The target was a bacterial DUF6265 family protein. Its site spanned several strands and adjoining loops, mixing hydrophobic side chains with glutamates and a lysine.

Target: MQGSWHGEAFGGQIQEVWTPPLGDSMMCAFKLVVNNKVQFYELCQIREENGTLVLRLKHFNGDLKSWETKDETVDFPLVKLEENKVYFDGFTIEKAADDKLNMYVVISEAGKKEEMTFNYTRTID

Starting antibody Fv: VH: QITLKESGPTLVKPTQTLTLTCTVSGFLIILFSIHWIRQPPGKALEWLGVIYVLGSKDYNAAFMSRLTITKDNSKNQVVLTMNNMDPVDTATYYCARGNHRRSGFAYWGQGTLVTVSS VL: DIQMTQSPSSLSASVGDRVTITCKASQDIGYYLAWYQQKPGKAPKLLIYDATKLQTGVPDRFSGSGYGTDFTFTISSLQPEDIATYFCQQLYDAPLTFGQGTKLEIK

Modelled complex:
């Protein structure tokens, strides 16, 4: 899933960039743009810890002020691996084709769970 | 600056329908849920319901037969409709911003007092 | 529905005193509990979230503890500006119920 990706979500445009693995870690940057204004950024990592993987992220406003406090992160531990799918607890990544990437994110509030889907196409220079 | 503001009538007659609008700025309701809470004078806070990011809703069962929450993402507004108002429904009504972490409500509107009397 | 029972319902204390308020849930709510301060004519102000975490900008004389069903809110050294009503709220399941409140007065 290394490379640049783009798609649509929340009535806006989304972009995501993944780095190659280095130091038992991959990093990602994400942004959502609605009505030509950045709504938020995410800084993400997939990292090897204690013999397993964890997806970990923080959110930032368009001015880079963070949503989480300094030491707080949002964590998704690995549940299952398949050939073209990685299941984290509440976050699933699917390689649908060489140029198609899907992400499925579970949000939970007040005991109610809902799943959001992000469909990406690889961005080519 | 994140702000929420409740607007609508402050006096309603018994049996009439109350309509309150929560207008928000500094964030989009496509990214955050909006909750409605009320407080009768001198009494505890009562949670009324929520409209989630994707438009699904939960209502407090005590009010669910007469309560409707809707939103307009383009106007950044959430609307509370409460039918068949009674004098016991006299309260200050608040909207508050939720979040995905169940971390309490950090952002509230100033509240609007709604009086139900003839 | 999850019932939240606060005690005491009112409390009078002197400046500098340690103040303790408790909140009991009718079922296990994990750490999904918040504490609020409310002054007359104002909206509630979030002080503590996730049972123990201090909201940004809140003085460190305020603290929370507990997990499951029994929760405690503490003011380590009462200040004159702490006159208010304090509420707990569970955020485990809707309806997101509040405690009945504790009215705190300075004596």
């Amino acid at each position: 899933m290394q490379g640049s990706w783009h798609g649509e979500a929340f009535g806006g445009q989304i972009q995501e960039v993944w780095t190659p693995p280095l130091g038992d870690s991959m990093m990602c940057a994400f942004k959502l743009v609605v009505n030509n204004k950045v709504q938020f950024y995410e800084l993400c990592q997939i990292r090897e810890e204690n013999g397993t993987l964890v997806l970990r992220l923080k959110h930032f406003n368009g001015d880079l002020k963070s949503w989480e406090t300094k030491d707080e992160t949002v964590d998704f531990p690995l549940v299952k691996l398949e050939e073209n799918k990685v299941y984290f607890d509440g976050f699933t990544i699917e390689k649908a084709a060489d140029d198609k990437l899907n992400m499925y994110v579970v949000i939970s509030e007040a005991g109610k769970k809902e799943e959001m889907t992000f469909n990406y196409t690889r961005t080519i220079d | 600056q994140i702000t929420l503001k409740e607007s609508g009538p402050t006096l309603v007659k018994p049996t009439q329908t109350l309509t309150l609008t929560c207008t928000v700025s500094g964030f989009l309701i496509i990214l955050f849920s909006i909750h409605w809470i009320r407080q009768p004078p001198g009494k505890a806070l009562e949670w009324l319901g929520v409209i989630y990011v994707l438009g699904s809703k939960d209502y407090n069962a005590a009010f669910m037969s007469r309560l409707t929450i809707t939103k307009d993402n383009s106007k950044n507004q959430v609307v509370l409709t409460m039918n068949n108002m009674d004098p016991v429904d006299t309260a200050t009504y608040y909207c508050a911003r939720g979040n995905h972490r169940r971390s309490g409500f950090a952002y509230w509107g100033q509240g609007t007092l709604v009086t139900v009397s003839s | 529905d999850i019932q939240m029972t606060q005690s005491p319902s009112s409390l009078s204390a002197s400046v500098g005193d340690r103040v303790t308020i408790t909140c009991k849930a009718s079922q296990d709510i994990g750490y999904y509990l918040a504490w609020y301060q409310q002054k007359p004519g104002k909206a509630p102000k979030l002080l503590i979230y996730d049972a123990t975490k201090l909201q940004t900008g809140v003085p460190d004389r305020f603290s929370g503890s507990g997990y499951g069903t029994d929760f405690t809110f503490t003011i380590s050294s009462l200040q004159p500006e702490d006159i208010a009503t304090y509420f707990c709220q569970q955020l485990y399941d809707a309806p997101l119920t509040f405690g009945q409140g504790t009215k705190l007065e300075i004596k």

Numbering is sequential along each chain. All structures and binding changes here were computed rather than measured.

## Design 1

In the heavy-chain p.Tyr52Trp variant, the predicted hold on the target was weaker. This CDR-H2 tyrosine had rested against target Glu109, Ala110 and Lys112. The variant could not be placed reliably, leaving the cause unclear.

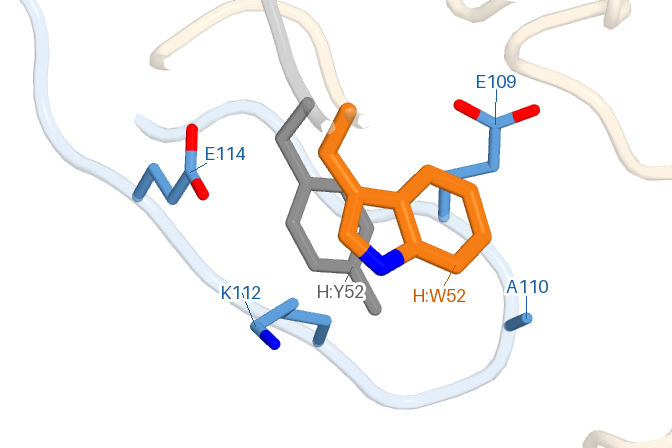
Heavy-chain p.Tyr52Trp, old side chain gray and new orange, with target Glu109, Ala110, Lys112 and Glu114 in blue. These views use one predicted model apiece and draw its polar contacts as dashes; the text follows the consensus of the predictions, so the two can differ.

## Design 2

Heavy-chain p.His35Phe appeared to improve modelled binding greatly and became the current lead. The CDR-H1 histidine had hydrogen-bonded to target Glu109, which phenylalanine only grazed. However, heavy-chain Leu54 and Lys57 gained backbone hydrogen bonds to target Glu114 and Lys112, respectively, suggesting that the benefit came from reseating CDR-H2.

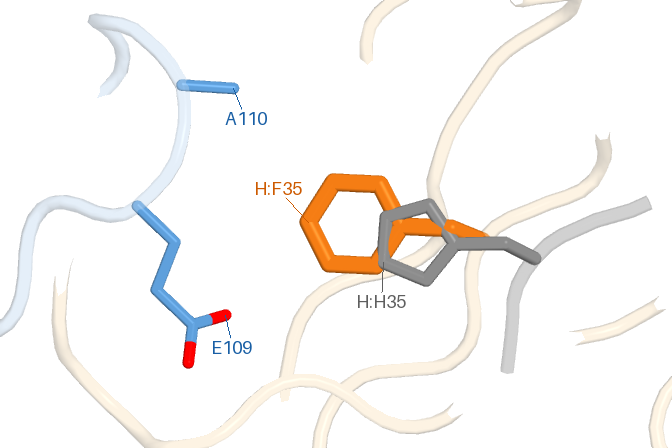
Heavy-chain p.His35Phe beside target Glu109 and Ala110.

## Design 3

The predicted verdict on heavy-chain p.Tyr52Lys with p.Val53His was much weaker binding, and no dependable pose emerged. Tyrosine had contacted target Lys112, which another lysine might repel. Valine had met target Met116, a hydrophobic neighbor perhaps less suited to histidine. Either mutation could have been responsible.

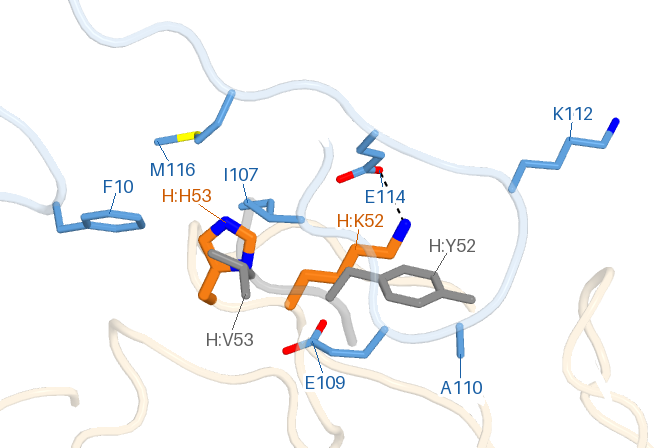
Heavy-chain p.Tyr52Lys and p.Val53His near target Lys112, Glu114 and Met116.

## Design 4

With heavy-chain p.Leu54Phe, the computed hold was far weaker. Leucine had nestled against target Glu114 and Met116, with a backbone hydrogen bond to the former. A rigid ring may have fitted poorly there, although the variant's placement was uncertain.

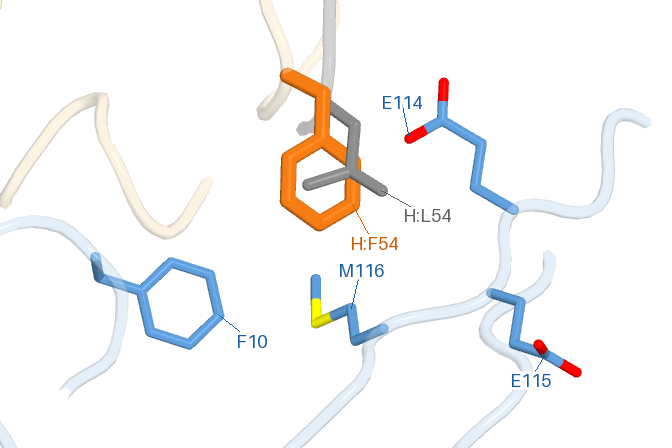
Heavy-chain p.Leu54Phe with target Phe10, Glu114 and Met116.

## Design 5

Heavy-chain p.Tyr52Trp with p.Val53Ile appeared to improve predicted binding, and both joined the current lead. Tryptophan lay against target Glu109 and Lys112, while isoleucine preserved valine's backbone bond to target Glu114 and contact with Met116. Heavy-chain Ser56 switched its hydrogen bond from target Glu114 to Lys112, which lost its salt bridge to heavy-chain Asp58.

The same tryptophan had fared worse in design 1, so its effect apparently depended on heavy-chain Phe35, Ile53 or both.

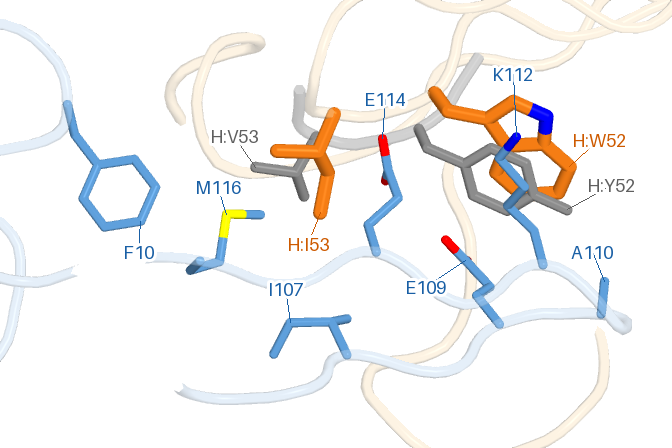
Heavy-chain p.Tyr52Trp and p.Val53Ile with target Glu109, Lys112, Glu114 and Met116.

## Design 6

For heavy-chain p.Trp52His, the computed verdict was much worse binding. The smaller ring still met target Lys112 but no longer covered Glu109, and heavy-chain Ile53 and Leu54 lost their backbone bonds to target Glu114. A broad ring may have helped position the whole loop.

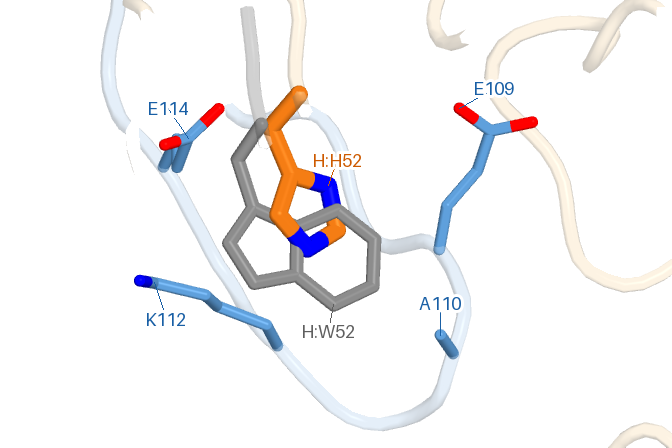
Heavy-chain p.Trp52His near target Glu109, Lys112 and Glu114.

## Design 7

In the light-chain p.Tyr92Phe variant, the expected hold was essentially unchanged, and the current lead stayed. This CDR-L3 tyrosine had shared a backbone-to-backbone hydrogen bond with target Gly111, whereas phenylalanine merely brushed Ala110 and Gly111. Neither that bond nor the hydroxyl seemed essential.

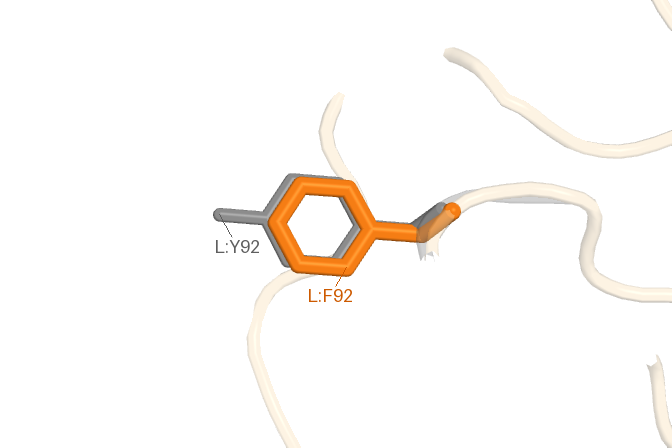
Light-chain p.Tyr92Phe, with no target residue near enough to draw.

## Design 8

Heavy-chain p.Leu28Gln with p.Gly98Arg appeared to impair modelled binding severely, leaving no trustworthy pose. Leucine had leaned on target Val34 and Gln39, and glycine had skimmed target Glu109. Polar glutamine may have weakened the hydrophobic contact, or arginine may have crowded CDR-H3 despite the attractive charge nearby.

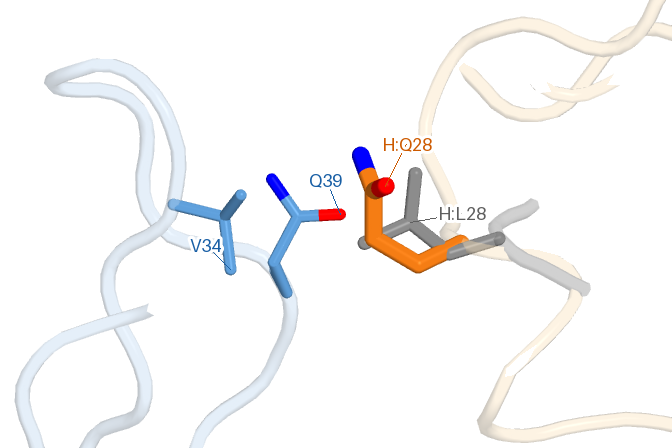
Heavy-chain p.Leu28Gln beside target Val34 and Gln39.

## Design 9

The prediction for heavy-chain p.Ser56Tyr with p.His100Thr was a steep decline in binding. Serine had hydrogen-bonded to target Lys112, and histidine had rested on target Trp67. Added bulk at the first position or a missing ring at the second could have hurt, but the complex was too uncertain to tell.

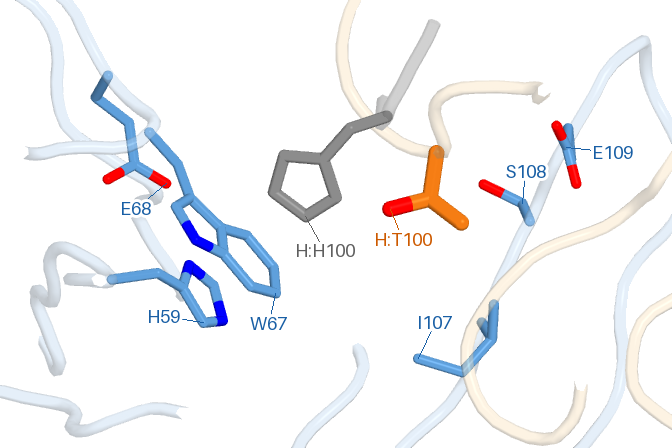
Heavy-chain p.His100Thr near target Trp67, Ile107 and Glu109.

## Design 10

With heavy-chain p.Leu28Phe and light-chain p.Tyr92Lys, the predicted hold was far weaker. Phenylalanine kept target Gln39 but lost Val34, and lysine lacked the backbone bond to target Gly111. Contacts with target Leu32, Glu109 and Met116 also thinned. Since design 7 had tolerated losing that bond, reduced packing seemed the likelier explanation, though neither mutation was isolated.

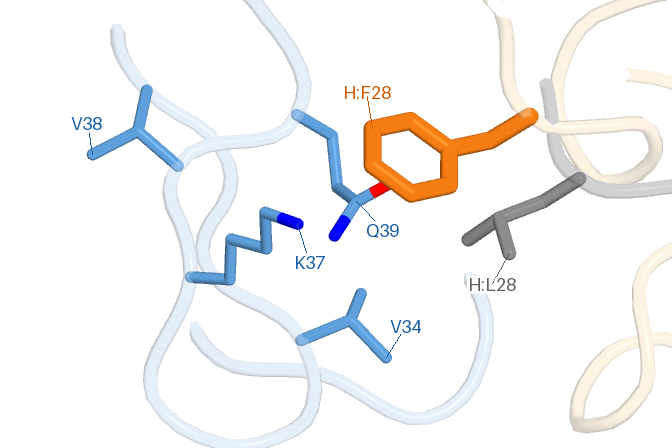
Heavy-chain p.Leu28Phe with target Val34 and Gln39.

## Design 11

Light-chain p.Leu91Lys appeared to leave computed binding about the same and was not kept. Leucine had scarcely reached the target, while lysine contacted target Ala110 and formed a salt bridge with Glu109. The cost of desolvating those charges, plus the lost contact between light-chain Leu96 and target Ala110, may have cancelled the gain.

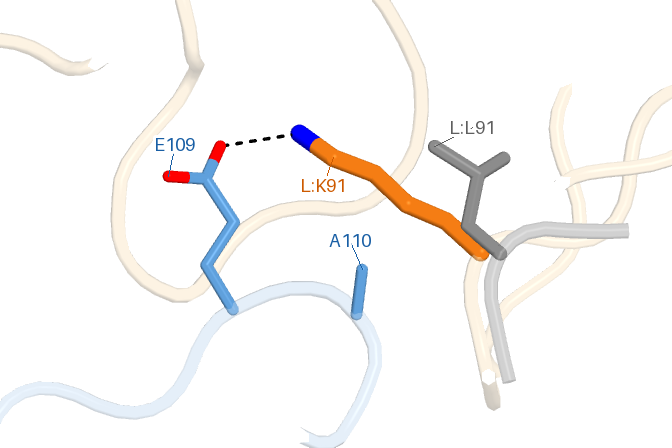
Light-chain p.Leu91Lys beside target Glu109 and Ala110.

## Design 12

The modelled verdict on heavy-chain p.Ile30Val with p.Leu54Pro was weaker binding. Valine retained the contact with target Phe10, and proline those with target Glu114 and Met116. However, heavy-chain positions 53 and 54 both lost backbone bonds to target Glu114. Proline, which lacks an amide hydrogen and restricts the backbone, plausibly contributed.

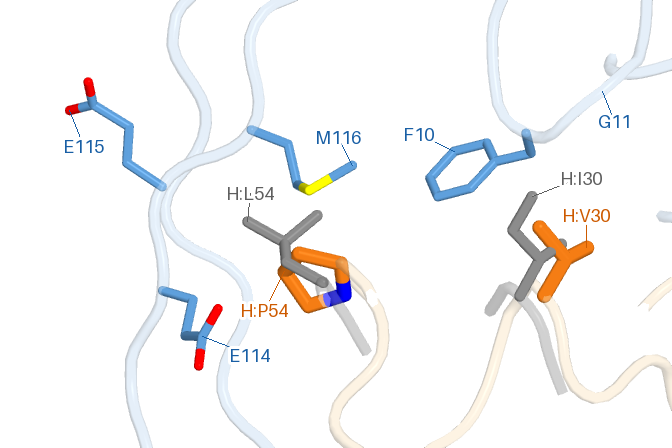
Heavy-chain p.Leu54Pro and p.Ile30Val with target Phe10, Glu114 and Met116.

## Design 13

In the variant with heavy-chain p.Trp52Arg and p.Leu54Tyr, the expected hold was weaker. Arginine hydrogen-bonded to the target backbone at Glu109 and Ala110, but put positive charge beside target Lys112, where tryptophan had been neutral. Tyrosine reached target Phe10 and Met116 but gave up leucine's contacts with Glu114. Repulsion and those losses may have outweighed the new bonds.

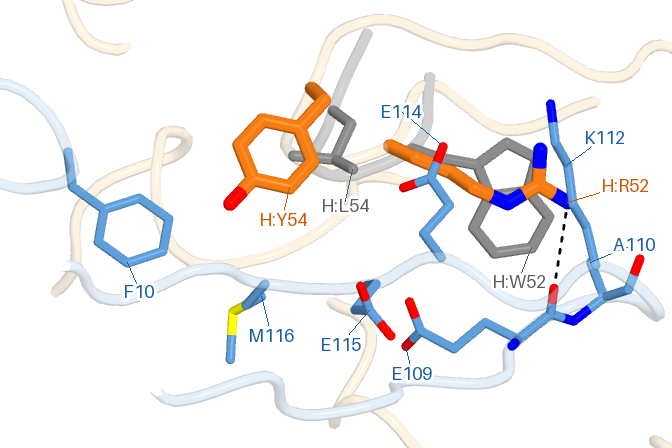
Heavy-chain p.Trp52Arg and p.Leu54Tyr near target Phe10, Glu109, Lys112 and Met116.

## Design 14

Light-chain p.Leu96Tyr appeared to impair predicted binding sharply. Leucine had sat against target Ala110, where there may have been too little room for tyrosine. No reliable pose was available to confirm that.

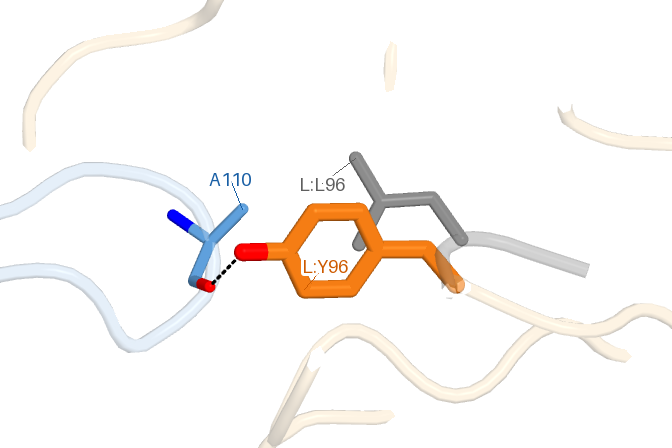
Light-chain p.Leu96Tyr beside target Ala110.

## Design 15

For heavy-chain p.Phe32Tyr with light-chain p.Asp93Val, the computed verdict was improved binding, and both entered the current lead. Tyrosine touched target Trp67 less than phenylalanine had, and valine, like aspartate, only grazed target Ala110, so direct contacts did not explain the gain.

Elsewhere, heavy-chain Trp52 picked up target Ala110 and heavy-chain Asn99 gained a backbone bond to target Glu109, while heavy-chain Ile53 lost its contacts. Removing a negative charge near a glutamate-rich site may also have helped.

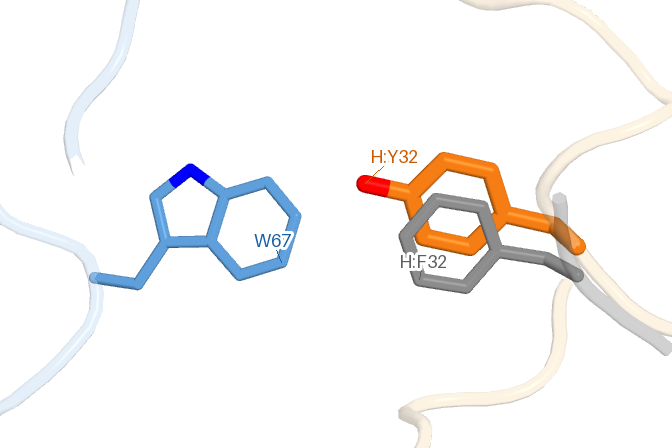
Heavy-chain p.Phe32Tyr beside target Trp67.

## Design 16

With heavy-chain p.Leu31Phe and p.Ser33Pro, the predicted hold was far weaker, and no convincing pose remained. Leucine had fitted among target Phe10, Leu32 and Gln39, while serine had hydrogen-bonded to target Glu109. Phenylalanine may have overfilled that patch, or proline may have cost the bond and distorted CDR-H1.

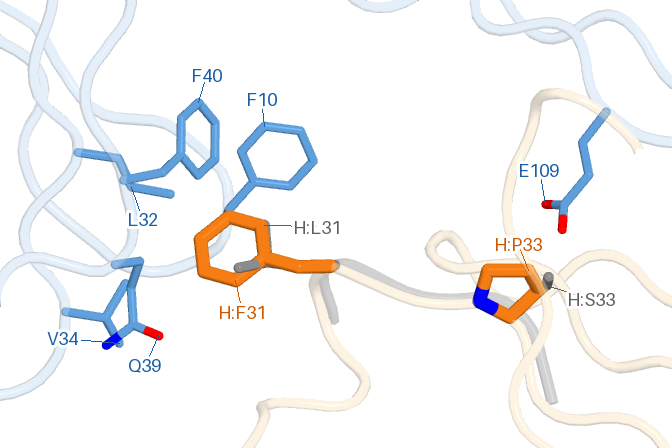
Heavy-chain p.Leu31Phe and p.Ser33Pro overlaid on the earlier design's pose, with target Phe10, Leu32, Gln39 and Glu109.

## What the predictions favored

Design 15 was the best overall, carrying heavy-chain p.Phe32Tyr, p.His35Phe, p.Tyr52Trp and p.Val53Ile, plus light-chain p.Asp93Val. Its predicted binding was far better than the starting antibody's, with moderate confidence in the interface.

Final sequence: VH: QITLKESGPTLVKPTQTLTLTCTVSGFLIILYSIFWIRQPPGKALEWLGVIWILGSKDYNAAFMSRLTITKDNSKNQVVLTMNNMDPVDTATYYCARGNHRRSGFAYWGQGTLVTVSS VL: DIQMTQSPSSLSASVGDRVTITCKASQDIGYYLAWYQQKPGKAPKLLIYDATKLQTGVPDRFSGSGYGTDFTFTISSLQPEDIATYFCQQLYVAPLTFGQGTKLEIK

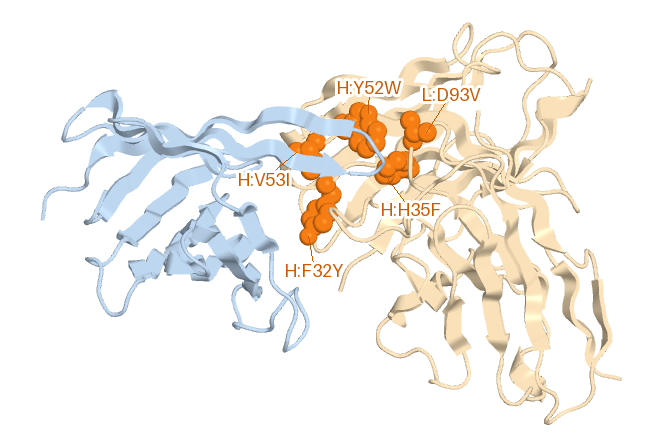
The final complex, target pale blue and binder pale orange, with side chains changed from the start as orange spheres.

The heavy chain carried most of the modelled interface. The predictions favored aliphatic side chains at heavy-chain 28, 30 and 31 against the target patch around Phe10, Leu32 and Val34, and leucines at heavy-chain 54 and light-chain 96 against target Met116 and Ala110, respectively. They also favored heavy-chain Phe35, the only mutation that helped alone, and a large aromatic at heavy-chain 52, with tryptophan faring well alongside Phe35 and Ile53.

Around that packing, heavy-chain Ser33 and Ser56 supplied small polar partners for target Glu109, Lys112 and Glu114. Heavy-chain His100 rested on target Trp67, and heavy-chain Arg102 paired with target Glu72.

The predictions argued against aromatics at heavy-chain 54 or light-chain 96, and histidine at heavy-chain 52. Less certainly, because the mutations came in pairs, they disfavored positive charge at heavy-chain 52 and proline at heavy-chain 33 or 54.